Student: The target is a CopY family transcriptional regulator from Lewinellaceae: MEIPDPHQLSRRERQIMDLFFQHGELSAQAVQEQLPDAPGYATVRSLLRILEEKGHLSHSKSGRQFIYRPVAGVEKVKHQRLNHLLRTFFGGSISEAVAAFIQDPDNDLRPEELEELDKIIREARDK

The starting nanobody, numbered sequentially, is: DVQLVESGGGLVQPGGSLRLSCAASESLSSDDDMAWYRQGPGEQRELVAVIEGDGGTYYADSVKGRFTISRDNAKNMVYLLMSNLRPEDTAVYYCNRDGDSPWGQGTQVTVSS

The predicted pose of the binder on its target:
Amino acid sequence: MEIPDPHQLSRRERQIMDLFFQHGELSAQAVQEQLPDAPGYATVRSLLRILEEKGHLSHSKSGRQFIYRPVAGVEKVKHQRLNHLLRTFFGGSISEAVAAFIQDPDNDLRPEELEELDKIIREARDK
Amino acid sequence: DVQLVESGGGLVQPGGSLRLSCAASESLSSDDDMAWYRQGPGEQRELVAVIEGDGGTYYADSVKGRFTISRDNAKNMVYLLMSNLRPEDTAVYYCNRDGDSPWGQGTQVTVSS
Repeated sequence: MEIPDPHQLSRRERQIMDLFFQHGELSAQAVQEQLPDAPGYATVRSLLRILEEKGHLSHSKSGRQFIYRPVAGVEKVKHQRLNHLLRTFFGGSISEAVAAFIQDPDNDLRPEELEELDKIIREARDK
Repeated sequence: DVQLVESGGGLVQPGGSLRLSCAASESLSSDDDMAWYRQGPGEQRELVAVIEGDGGTYYADSVKGRFTISRDNAKNMVYLLMSNLRPEDTAVYYCNRDGDSPWGQGTQVTVSS
């Protein structure tokens, strides 16, 4: 139940992993179609092989092509990345991270989203 | 069933150059995609460069501008020209076709600071 260390990923490898966390399962062709400034198909296949060797992806065969998926479940990765962000930049404090987000004048936090956040906080207290 | 043999590694000073060679046991099709990978001490293997059958190339950010992949289909050879070598380039270098072939022995490159 170990989540592979994302710090050992190249820029392109990180871009590919983000697609998998957004979409779940993808073929090499689907990865190529969705990468920005996508490299050639063989390059995408080579990167997927390396990500599999590094333990980030696994595959199954569907007909004549491989379908890849992340080894770590999306929910576990979300928690790990959020905790890393909080420790690295906000002293482990969710309130400091939220304050920084809200104070950024480019953010467009809708009233509906604020109400949803308040609801989530209240529900957490009732556990 | 193609066999690929890497050669051309060695000990080199920082800033030096080496050319790695990958010899195929049978003719390489112009459609074959070929790649170089490397694995440094205590590290996981990483993709270094790809030359695709249509002529497209790819380079990892860490080597872009310093390494050049090329092929000579008449000689069944793929090359990796490495310039301005750094200690971080120290690794065993592997050649592979389409990423599906078994790994060979590789060729050791050591850049001594």

Tutor: Every structure and binding effect here is computed rather than measured.

Student: I only have budget for predicted gains in binding. Does E52L/S101N qualify?

Tutor: It doesn't; predicted binding drops sharply. The binder's E52, in CDR2, hydrogen-bonds to the target's T43 and G40, and the backbone of S101, in CDR3, bonds to target R49. Leucine's side chain cannot hydrogen-bond, which may matter, but the variant has no reliable pose to inspect.

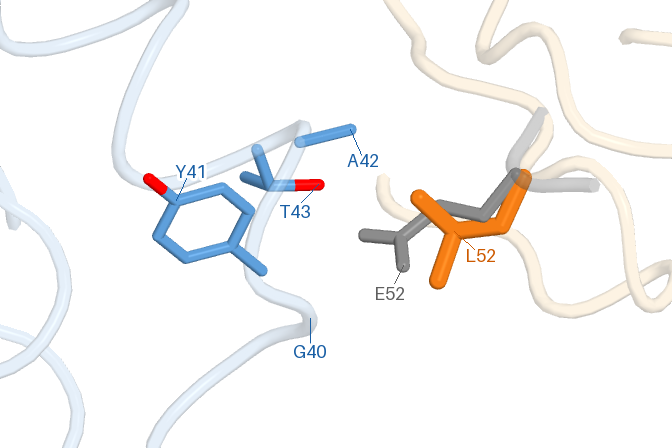
E52L overlaid on the earlier pose near G40 and T43, with the old side chain gray, the new one orange and target residues blue. The close-ups each come from a single predicted structure, whose polar contacts are dashed; some don't hold up in repeat predictions, and the text doesn't count them.

Student: Would E52Q/S101D outcompete the running best?

Tutor: No, it is predicted to lose badly, with no clear placement. Glutamine keeps E52's shape but drops its charge, possibly weakening its hydrogen bonds. Aspartate might suit target R49, but position 101 binds it through the backbone.

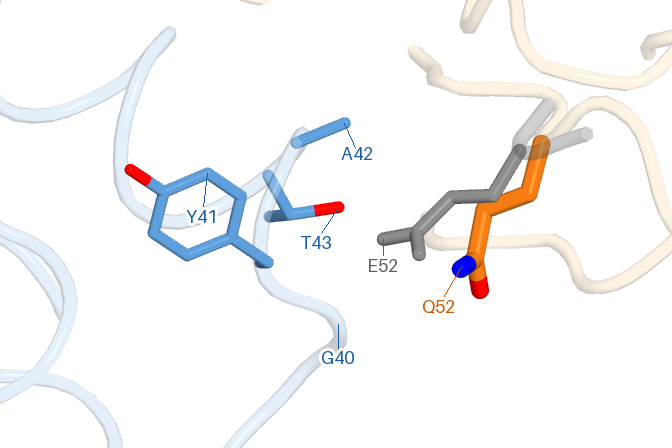
E52Q overlaid on the earlier pose near target G40 and T43.

Student: Does Y58N/D98E strengthen or weaken the modelled complex?

Tutor: It weakens it greatly, leaving the pose uncertain. Y58, in CDR2, rests against target T43, while D98, in CDR3, only grazes target R45. Losing the ring is the likelier cause.

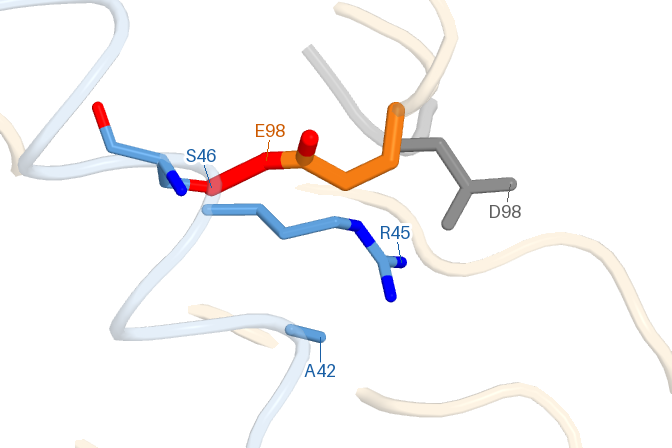
D98E near target A42, R45 and S46.

Student: Would E52I/Y58T count as affinity-maturing?

Tutor: No, it erodes predicted affinity severely. No dependable pose emerges, perhaps because target T43 loses both the glutamate's hydrogen bonds and the tyrosine's broad surface.

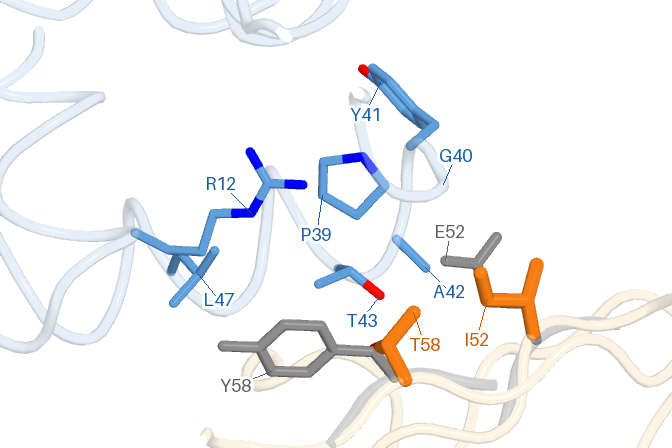
E52I/Y58T overlaid on the earlier pose near target R12, G40 and T43.

Student: Does V50H/Y58F qualify for my budget?

Tutor: It doesn't; computed binding falls steeply, and the placement is unclear. Both binder positions lie against target T43. Phenylalanine keeps the ring, so I suspect the bulkier, polar histidine fits poorly in valine's place in CDR2.

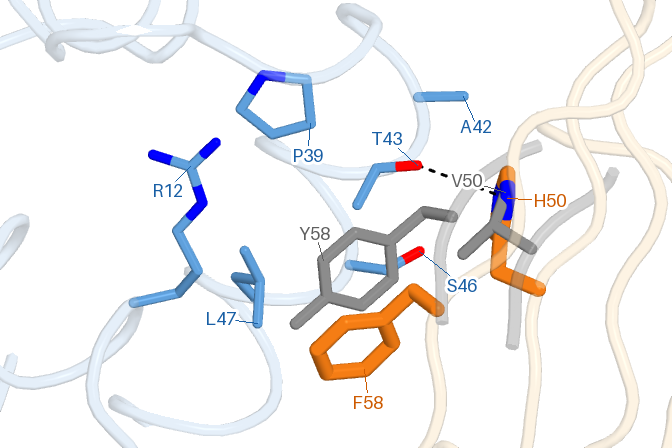
V50H/Y58F near target R12, T43 and S46.

Student: Would E52A/N96D outcompete the running best?

Tutor: No, it is expected to lose, though less heavily than the earlier variants. Alanine gives up E52's side-chain bonds. Aspartate could turn N96's hydrogen bond with target R49 into a salt bridge, but no trustworthy pose shows that.

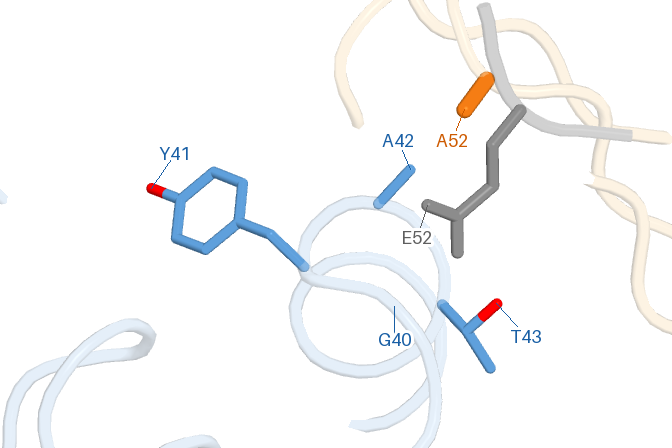
E52A near target G40, A42 and T43.

Student: Does G99Y/S101K strengthen or weaken the complex?

Tutor: It weakens the modelled complex greatly, and the pose is unresolved. Both CDR3 positions bind target R49 through their backbones. Tyrosine may crowd the helix there, and lysine may be repelled by its arginines.

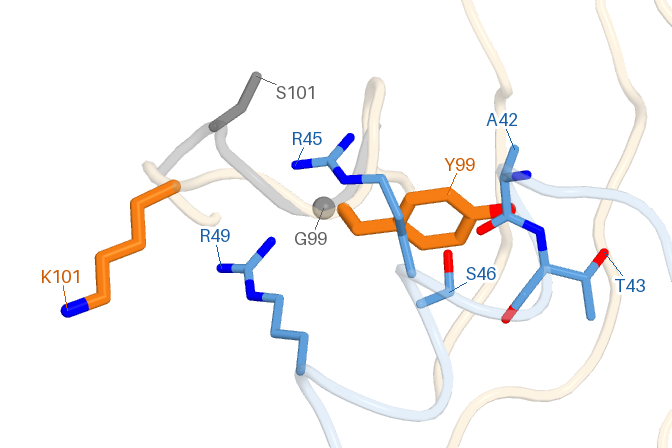
G99Y/S101K overlaid on the earlier pose near target R45, S46 and R49.

Student: Would Y58S/D100P count as affinity-maturing?

Tutor: No, predicted affinity falls a long way, with no settled pose. Serine removes the ring beside target T43. Proline removes D100's salt bridge to target R45 and constrains CDR3. Either could be responsible.

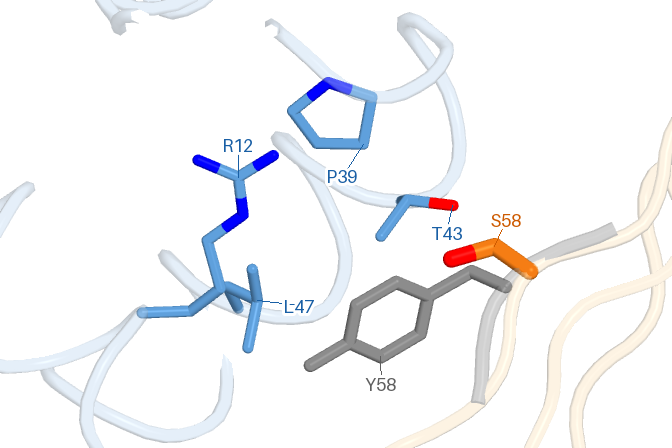
Y58S near target R12 and T43.

Student: Is V50Q/E52T worth my budget?

Tutor: It isn't; predicted binding is far lower, and the placement is doubtful. Glutamine puts a polar group where valine meets target T43, and threonine is probably too short to reproduce E52's bonds.

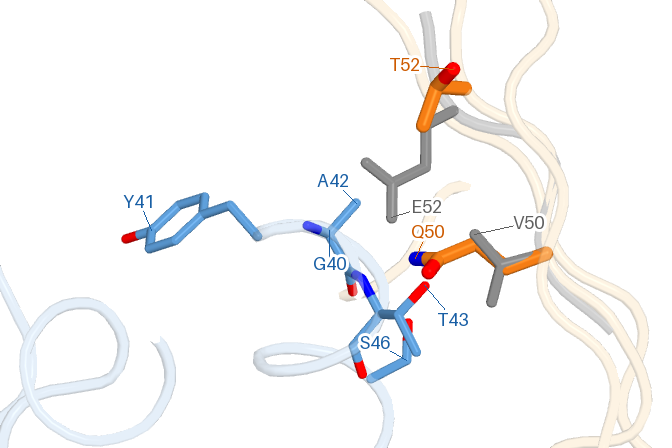
V50Q/E52T overlaid on the earlier pose near target G40, T43 and S46.

Student: Would G99N/S101G outcompete the running best?

Tutor: Yes, it is predicted to win, and it becomes the running best. G99 offered a backbone bond to target R49. N99 instead hydrogen-bonds to the backbone of target R45 and lies against R45, S46 and R49. G101 keeps serine's backbone bond to R49. The added surface at 99 plausibly helps, though the replacements come together.

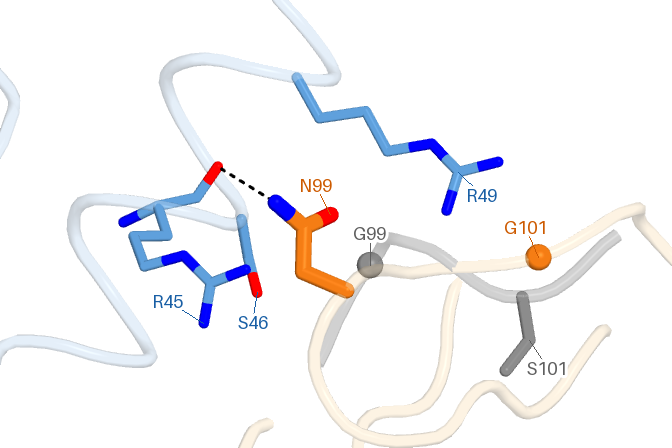
G99N/S101G near target R45, S46 and R49.

Student: Does V50H/N96W strengthen or weaken that new complex?

Tutor: It weakens it greatly in the prediction, leaving no convincing pose. N96 now only brushes target R49, so there is little contact to lose, but tryptophan may not fit. Histidine again displaces the compact valine against target T43.

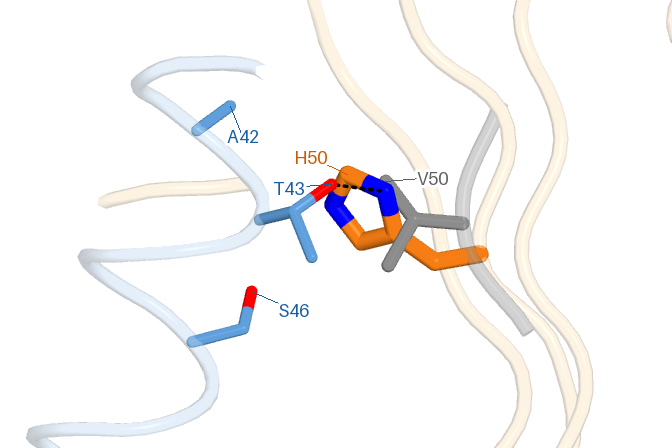
V50H near target A42, T43 and S46.

Student: Would Y58K/N99W count as affinity-maturing?

Tutor: No, computed affinity drops heavily, and the pose is uncertain. Y58 now touches target R12 as well as T43, so lysine could bring like charges together. Tryptophan, like tyrosine earlier, may be too large at 99, where asparagine nestles against the helix.

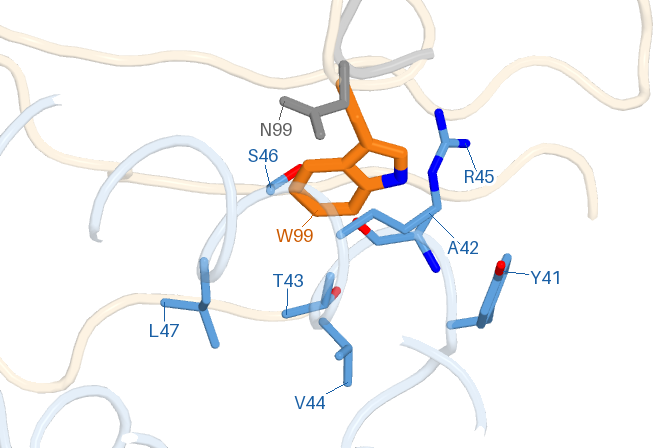
N99W overlaid on the earlier pose near target A42, R45 and S46.

Student: Does Y58Q/D98Y earn a place in my budget?

Tutor: It doesn't; expected binding is much lower, without a reliable placement. Glutamine lacks the flat ring that meets target R12 and T43. Tyrosine adds bulk at 98, which scarcely reaches target R45.

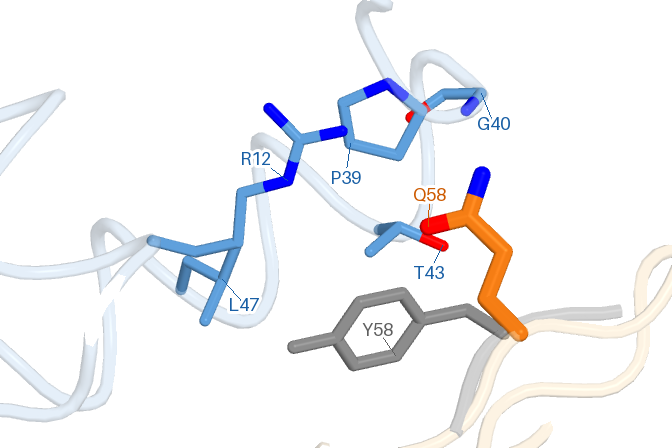
Y58Q overlaid on the earlier pose near target R12 and T43.

Student: Would Y58F/G101S outcompete the running best?

Tutor: Plausibly not; they look evenly matched in the prediction, so the running best stays. F58 still rests on target R12 and T43, and S101 keeps the backbone bond to R49. The tyrosine hydroxyl seems dispensable, which points toward histidine as the problem in V50H/Y58F.

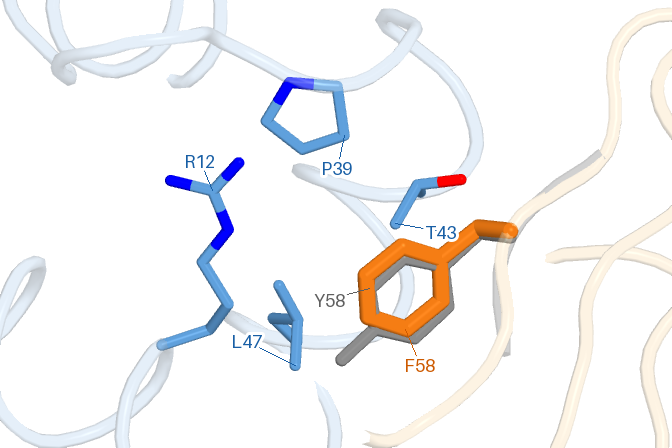
Y58F near target R12 and T43.

Student: Does D98N/N99V strengthen or weaken the complex?

Tutor: It strengthens the modelled complex, and both replacements are carried forward. V99 gives up asparagine's bond to target R45 and its S46 contact, but lies against A42, R45 and R49 and makes a backbone bond to R49. Position 98 still only skims R45. Binder D100 regains its salt bridge to target R45, while W103 loses its packing against target E53. Valine may suit the alanine and the arginines' hydrocarbon stems, though this step doesn't isolate it.

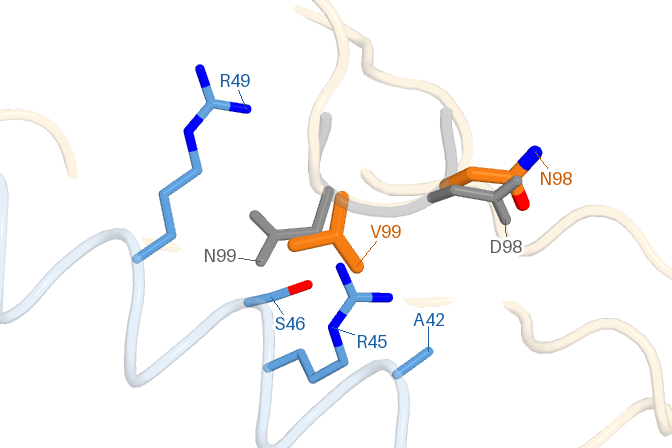
D98N/N99V near target A42, R45 and R49.

Student: Would S29D/D100N count as affinity-maturing?

Tutor: No, predicted affinity stays about flat, so neither is kept. Position 29, in CDR1, makes no lasting target contact either way. N100 loses the salt bridge and only grazes target R45 and R49, and V99 loses its A42 contact and R49 bond. Meanwhile, E52 gains a bond to target G40's backbone and W103 settles against target E53, perhaps offsetting those losses.

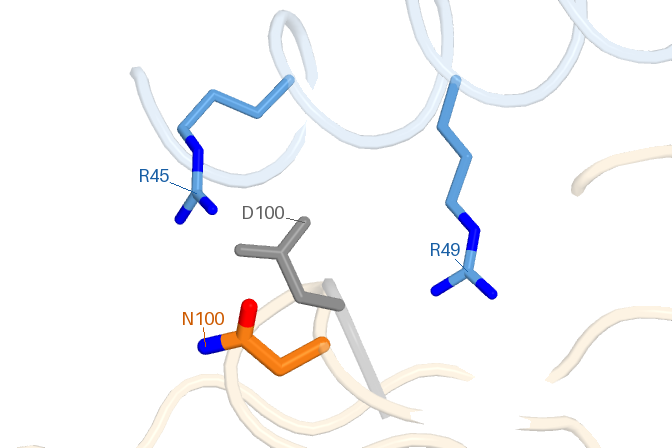
D100N near target R45 and R49.

Student: Which design is best overall?

Tutor: The one carrying D98N/G99V/S101G relative to the start. It is predicted to bind far better, with moderate confidence in the interface: DVQLVESGGGLVQPGGSLRLSCAASESLSSDDDMAWYRQGPGEQRELVAVIEGDGGTYYADSVKGRFTISRDNAKNMVYLLMSNLRPEDTAVYYCNRNVDGPWGQGTQVTVSS

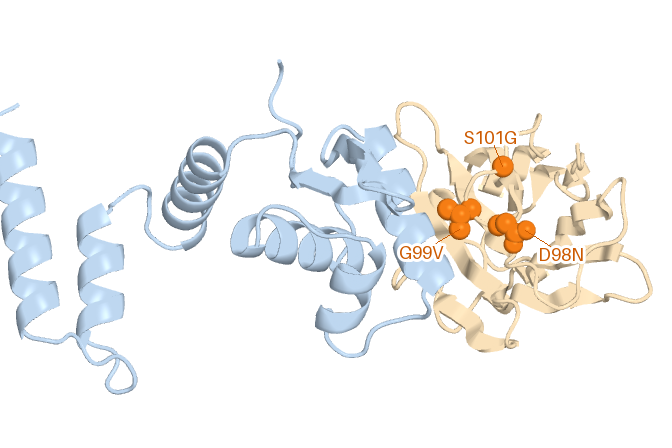
The final complex, with the target pale blue, the binder pale orange and the side chains that differ from the start as orange spheres.

Student: What does this target want from a binder?

Tutor: The predictions favor covering the helix around the target's A42, T43, R45, S46 and R49. In CDR2, that means compact valine at 50, hydrogen-bonding glutamate at 52 and an aromatic ring at 58. Every variant that gives up one of these fares worse, though always with a second replacement present.

In CDR3, they favor a modest side chain at 99, valine in the best design, and glycine or serine at 101, whose backbone binds target R49. D100 pairs with target R45, but that bridge appears expendable.

The framework also contributes, although no step tests it. Binder Y37 and L47 meet target S46, binder R45 and W103 bond to target E53, and binder D61 pairs with target R11.

The predictions lean against large aromatics at 96, 98 or 99, bulkier polar residues at 50, and lysines facing the target's arginines, with the caution that each was tried only as part of a pair.